# Side-chain swaps in a minibinder against a Proteus capsid cement protein

Target, a capsid cement protein from Proteus: MAKNYIQAGNTIAIHNTTQHRIKSGQLVFVGKIATVALTDIAIKSVGDGITEGVFLLNKKVGITLKAGTVALVKNNEVVETEGMPAGMVWQDVEASDSAIAVKLNVAMPKQE

Starting minibinder: SLEMLREEVIARIEEMIREGEFDIEEIQDKVRDLVLALPKEMRKEIARIFKEFYDELFDPGVTVEEMKEVLSRMKEVLEAV

In silico complex, binder last:
């Protein structure tokens, strides 16, 4: 193991500084790092978020998204615009779908 | 049914306001189901209205009193739908 090794990097601490409970399975940003909370996290408490893998996230009803595009997230759901990038859309979804698969913290090369 | 979904969301909102303990993800889930039960032509506009509420509720600087006010306004919209 390299002397500068710290951890595997598949989890990160989530400090809940909000006024509401974070739910297990909720997408939470630590800075710009997308995470999925592993447990419920009460206000003023610390929990763990996973930073890798494909997760089923909430999607705003009424939008369509194609696999391989950037998944933008705002307010705990995938949105079409005005969100933070959380990863890559893993499968096509239709307007009526309320959930979407996203691979966390990966990006597609920008198309020219 | 739409009526059952509406009543359920409103009851949870009233409980959260009363207790001062907030689980916004739960509200989002229930509203998402409610929006899907609406006629297709209404879904986009109702979802847009609730996006504005979520912008306020997830604002890092939101106070408990502000959360209660936003939840009350959400309840009013749900009653009108």

Nothing here was measured, and all structures and outcomes are computed predictions.

## Step 1: F58T

In the starting design, the first incumbent, F58 on the binder's third helix lay against target H20 and N75. Carrying F58T, the modelled complex appeared less stable than the incumbent, and the swap was dropped. The variant could not be placed reliably on the target. Threonine is probably too short to cover the surface that the aromatic ring had reached.

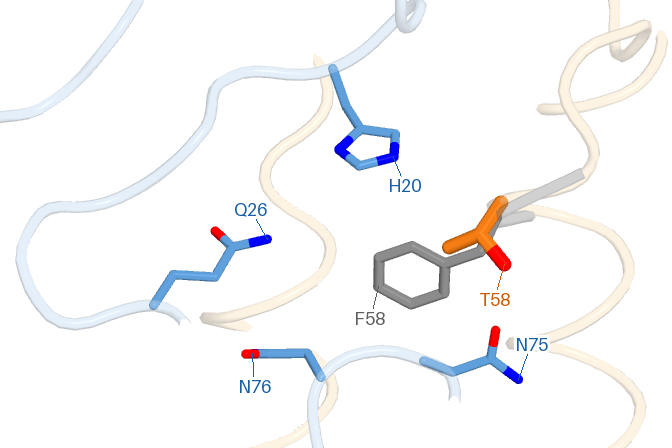
F58T overlaid on the incumbent's pose, with the old side chain in gray, the new one in orange, and target H20, Q26, N75 and N76 in blue. Here and below, any dashes link polar atoms that lie close in one sampled model; the text counts only contacts that most of the models share.

## Step 2: E25V/Q28E

Both swaps fell on the binder's second helix, where E25 rested against target K23 and Q28 hydrogen-bonded to target N76 and the backbone of N75. For the E25V/Q28E variant, predicted affinity fell relative to the incumbent, which stayed. No dependable arrangement of the complex emerged. Glutamate lacks glutamine's hydrogen-bond donor, and valine offers a lysine no opposite charge, so either swap could have been responsible.

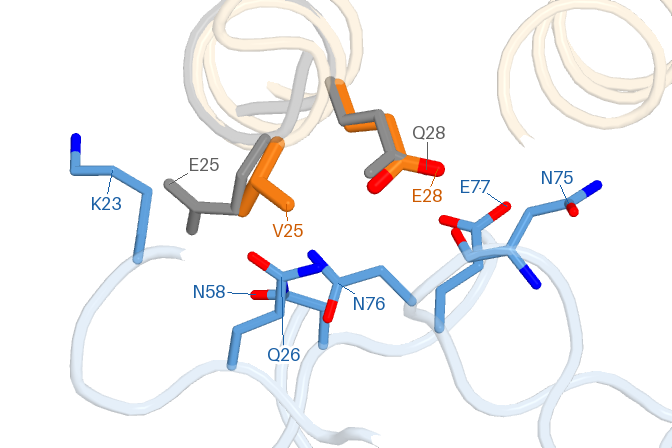
E25V/Q28E superimposed on the incumbent's pose, near target K23, N75, N76 and E77.

## Step 3: D23E

D23, in a binder loop, sat against target K23 and formed a salt bridge with it. Should D23E be made, the prediction ran, recognition of the target would deteriorate, so aspartate was retained. The variant's contacts remained uncertain. Since the charge was conserved, the result suggested that side-chain length mattered, either for the salt bridge or for the shape of the loop.

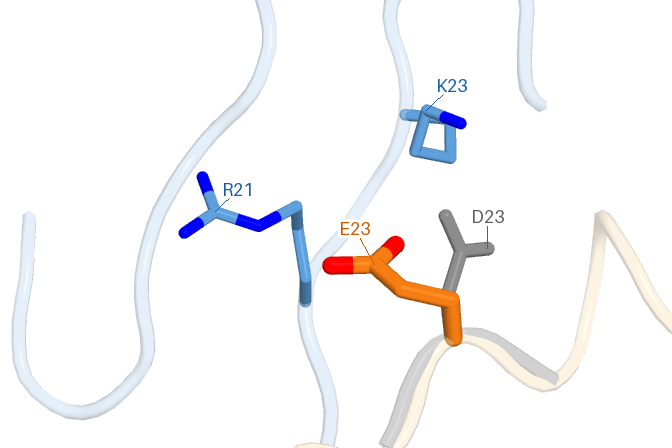
D23E laid onto the incumbent's pose beside target R21 and K23.

## Step 4: F58Y

This swap added a hydroxyl to binder F58, the ring touching target H20 and N75. The predicted consequence of F58Y was strengthened binding, and the variant became the incumbent.

Tyrosine kept the same partners. Elsewhere, binder E25 gained a salt bridge with target K23, while binder Q28 lost its hydrogen bond to target N76. A ring with a polar tip may suit these polar neighbors while preserving the bulk that threonine lacked. No hydrogen bond from the hydroxyl to the target was seen, however, so the contacts offered only a partial explanation.

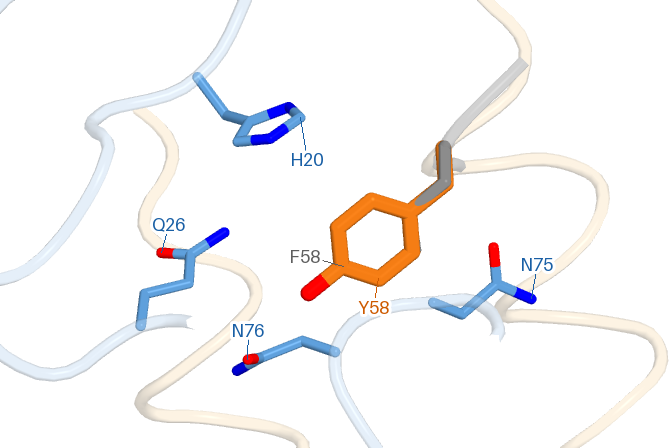
F58Y among target H20, Q26, N75 and N76.

## Step 5: V62M

V62, in a binder loop, only grazed target Q19. If the binder took on V62M, its engagement with the target was expected to be severely impaired, and the incumbent stood. The variant had no trustworthy placement. So faint an original contact did not explain the loss, although a longer, unbranched side chain might have disturbed the loop.

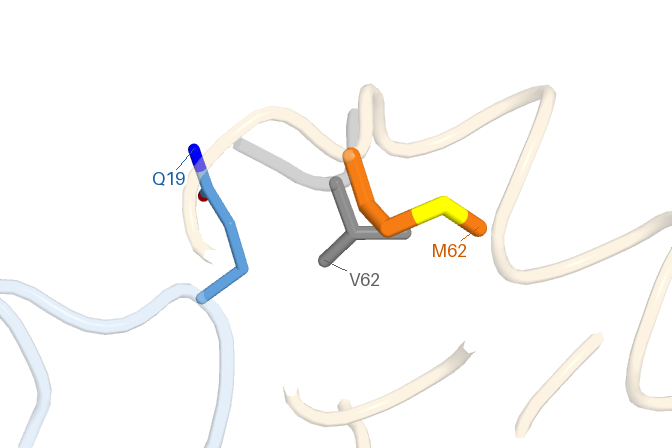
V62M overlaid on the incumbent's pose next to target Q19.

## Step 6: I24N/D55Q

Binder I24, on the second helix, leaned on target H20. Binder D55, on the third, made a salt bridge with target K74 and a hydrogen bond to target N75. Carrying I24N/D55Q, the computed complex appeared far less stable than the incumbent, and neither swap was kept. Its geometry was unresolved. The pair removed a hydrophobic side chain and a negative charge together, and their costs could not be separated.

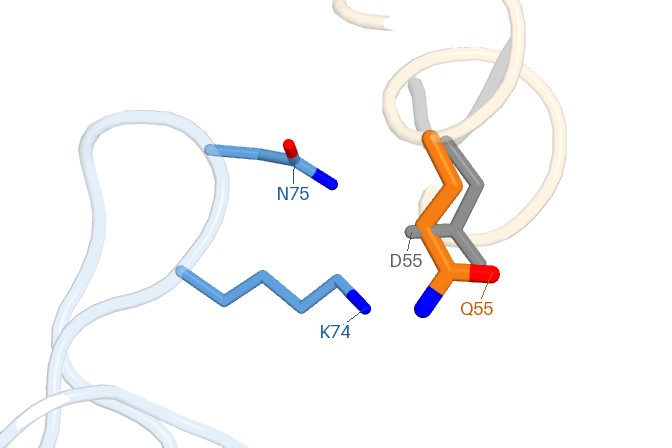
D55Q, from I24N/D55Q, set on the incumbent's pose with target K74 and N75.

## Step 7: F22L/R32N

F22, in a binder loop, touched target H20 and shared a backbone-to-backbone hydrogen bond with target R21. R32, on the binder's second helix, lay along target N58 and S98, hydrogen-bonded to that asparagine and formed a salt bridge with target E77.

For the F22L/R32N variant, predicted affinity fell steeply, leaving the incumbent in place. No clear binding mode was found. Asparagine has neither the reach nor the charge of arginine, which made R32N a plausible cause, but losing the phenylalanine ring may also have counted.

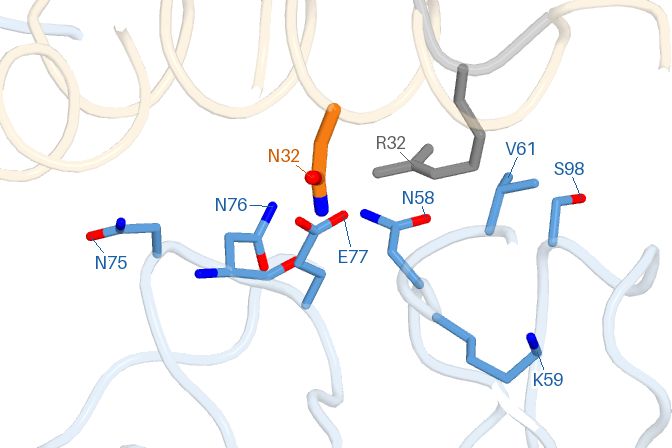
R32N, from F22L/R32N, superimposed on the incumbent's pose near target N58, V61, E77 and S98.

## Step 8: E7R/V35I

Binder E7, on the first helix, had no lasting contact with the target, while binder V35, on the second, met target V61. Should E7R/V35I be made, recognition was predicted to improve, and both swaps joined F58Y in the incumbent.

Binder R7 likewise found no steady partner, and I35 still met target V61. The extra carbon of isoleucine may have fitted that hydrophobic neighbor more snugly. E7R could also have acted through overall charge or helix stability, so neither swap could take the credit alone.

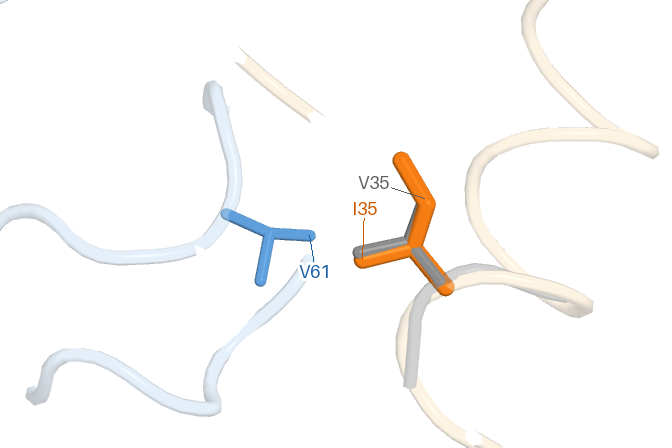
V35I, from E7R/V35I, beside target V61.

## Step 9: L36Y/D55N

L36, on the binder's second helix, nestled against target V61 and S96, and binder D55 paired with target K74 and N75. The computed consequence of L36Y/D55N was greatly weakened binding, and the pair was set aside. New contacts could not be assigned. Asparagine resembles aspartate in shape but cannot form its salt bridge, and tyrosine needs more room than leucine. This step alone could not distinguish those explanations.

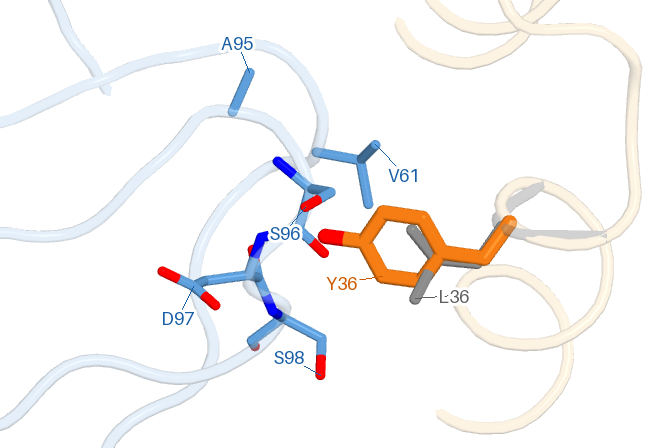
L36Y, from L36Y/D55N, laid onto the incumbent's pose near target V61 and A95 through S98.

## Step 10: V62M

This swap returned on the incumbent that now included E7R/V35I, where binder V62 still brushed target Q19. If the binder took on V62M here, its engagement was predicted to be impaired, so valine stayed.

Methionine also only skimmed target Q19, and binder M67, on the fourth helix, lost its packing against that residue. Both results for V62M were consistent with methionine unsettling its surroundings without adding a useful contact.

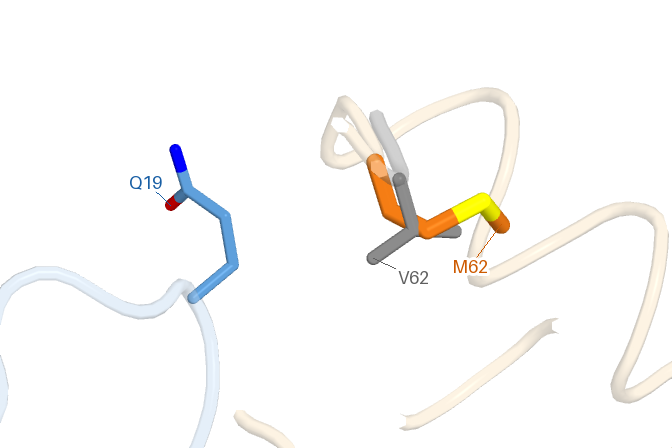
V62M alongside target Q19.

## Step 11: D55G

This swap removed the binder side chain that bridged to target K74 and hydrogen-bonded to target N75. Carrying D55G, the modelled complex appeared much less stable than the incumbent, which was retained. Although the variant could not be positioned with confidence, the loss this time belonged to position 55 alone. Glycine may have loosened the helix, but the missing charge was a feature shared with the glutamine and asparagine variants.

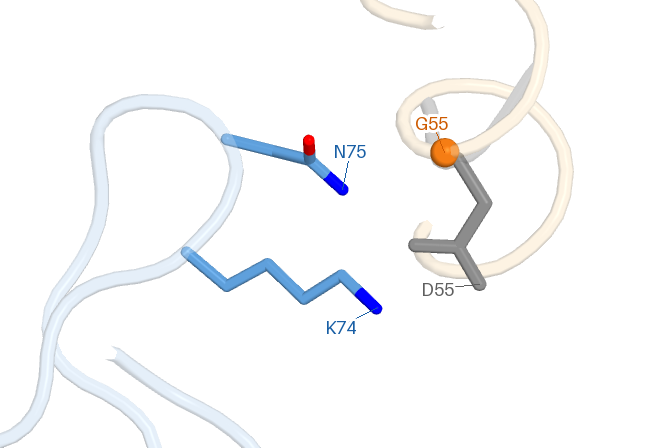
D55G overlaid on the incumbent's pose with target K74 and N75.

## Step 12: R32M/D55I

Binder R32 now touched target V61 as well as N58, S98 and E77, while binder D55 still engaged target K74 and N75. For the R32M/D55I variant, computed affinity dropped far below that of the incumbent, and both swaps were discarded. No reliable model of the complex resulted. Hydrophobic side chains probably could not stand in for the salt bridges and hydrogen bonds, though each swap's share was unknown.

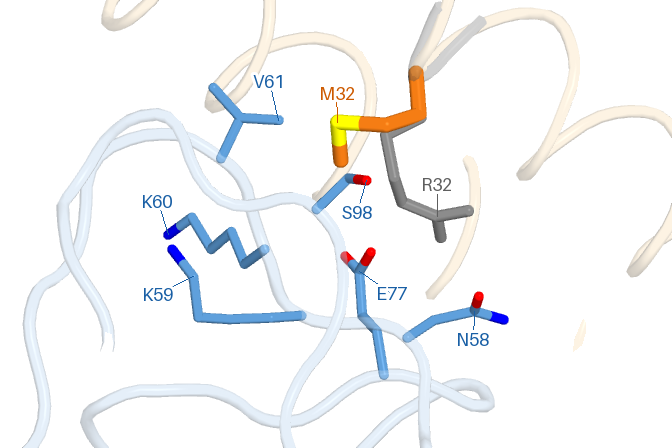
R32M, from R32M/D55I, set on the incumbent's pose among target N58, V61, E77 and S98.

## Step 13: L36Y

Binder L36, lying against target V61 and S96, was now swapped by itself. Should L36Y be made, recognition was expected to continue roughly unaltered, and the incumbent kept leucine.

Tyrosine held the old contacts, reached target S98 and hydrogen-bonded to the backbone of target A95 and D97. Binder K44 and A47 also came against target G62 and V61, respectively. These additions brought no clear predicted gain, perhaps because the new hydrogen bonds merely replaced bonds to water. The tolerance for tyrosine pointed to D55N as the likely source of the loss in step 9.

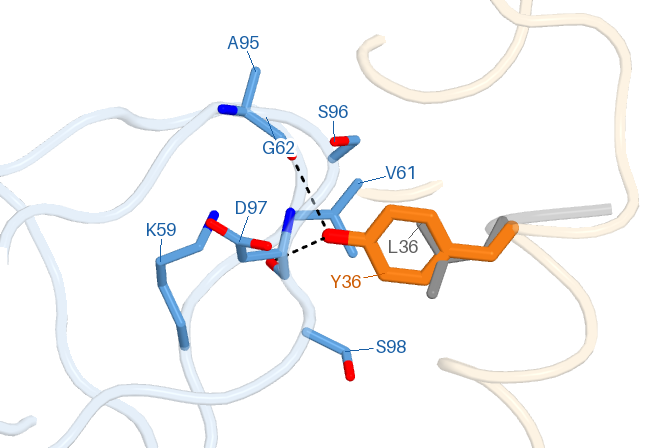
L36Y with target V61, G62 and A95 through S98.

## Step 14: F22D/V62H

Both positions lay in binder loops, F22 contacting target H20 and the backbone of R21, and V62 lightly meeting target Q19. The predicted consequence of F22D/V62H was sharply weakened binding, and the incumbent was unchanged. How the variant would sit was unclear. Aspartate could hardly reproduce the packing of an aromatic ring, but position 62 had already been sensitive to change, so either swap might have contributed.

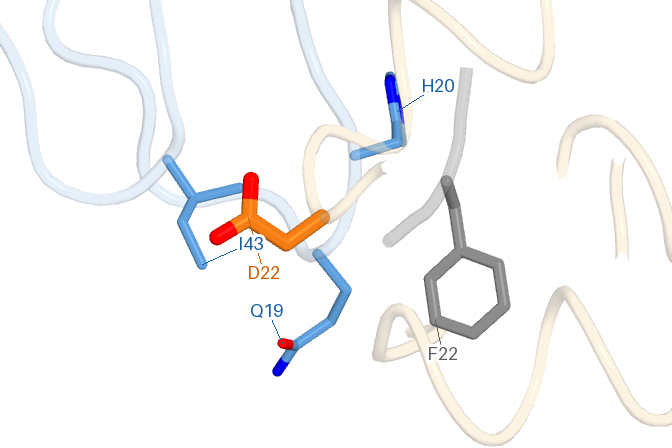
F22D, from F22D/V62H, superimposed on the incumbent's pose near target Q19, H20 and I43.

## Step 15: R32W

This swap changed only binder R32, the partner of target N58, V61, E77 and S98. If the binder took on R32W, its engagement was predicted to be badly impaired, so arginine remained. The variant settled into no convincing orientation. A rigid, neutral ring may have crowded the site, and like asparagine and methionine before it, tryptophan offered target E77 no positive charge.

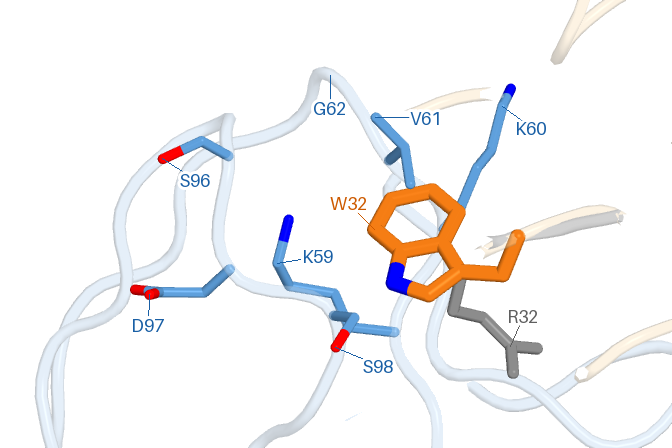
R32W laid onto the incumbent's pose beside target K59 through G62 and S96 through S98.

## Step 16: K51S

K51, on the binder's third helix, held its positive charge close to that of target K74. Carrying K51S, the modelled complex appeared far more stable than the incumbent, and the variant took its place.

Serine made only glancing contact with target K60 and N75. The gain therefore probably came from relieving repulsion between lysines, an example of how removing an unfavorable interaction can matter without adding any substantial contact.

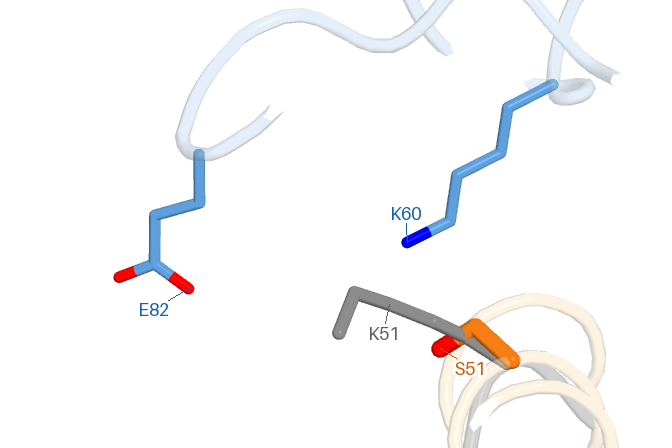
K51S shown with target K60 and E82.

## The resulting design: E7R/V35I/K51S/F58Y

The best design overall combined the swaps from steps 4, 8 and 16, and was predicted to bind far better than the start, through a confidently modelled interface.

Final sequence: SLEMLRREVIARIEEMIREGEFDIEEIQDKVRDLILALPKEMRKEIARIFSEFYDELYDPGVTVEEMKEVLSRMKEVLEAV

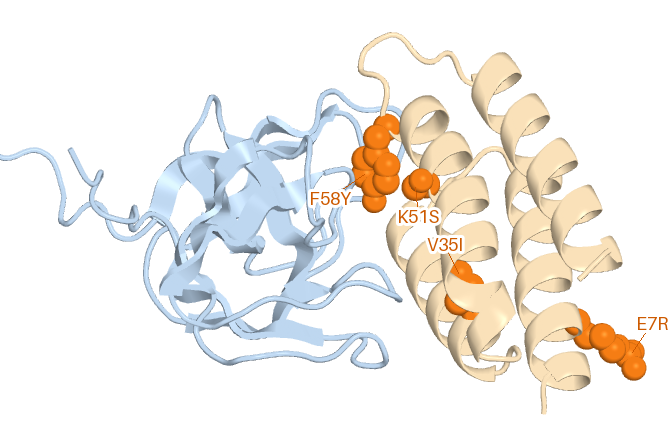
The whole final complex, with the target in pale blue, the binder in pale orange and the side chains of E7R/V35I/K51S/F58Y as orange spheres.

## What this target wants from a binder

The predictions favored complementary charges. Binder R32 supplied a long, positive side chain for target E77 and N58, and binder D55 supplied a carboxylate for target K74 and N75. Every variant lacking either fared much worse. Binder D23 and E25 paired with target K23, with aspartate preferred over glutamate at 23. At binder position 51, small, neutral serine was strongly favored over a lysine close to target K74.

Around these charges, the predictions favored well-fitted packing. Binder position 58 did best with an aromatic ring, preferably tyrosine, against target H20 and N75. Hydrophobic binder residues at 35 and 36 covered target V61, with isoleucine at 35 favored in combination with E7R, and leucine or tyrosine about equal at 36. Binder F22 and I24 lay against target H20, and binder Q28 hydrogen-bonded to the backbone of target N75, although these were changed only in paired swaps.

The predictions argued against neutralizing binder position 32 or 55, keeping a positive charge at 51, trading the ring at 58 for a small side chain, or enlarging the loop valine at 62, even though it scarcely reached the target.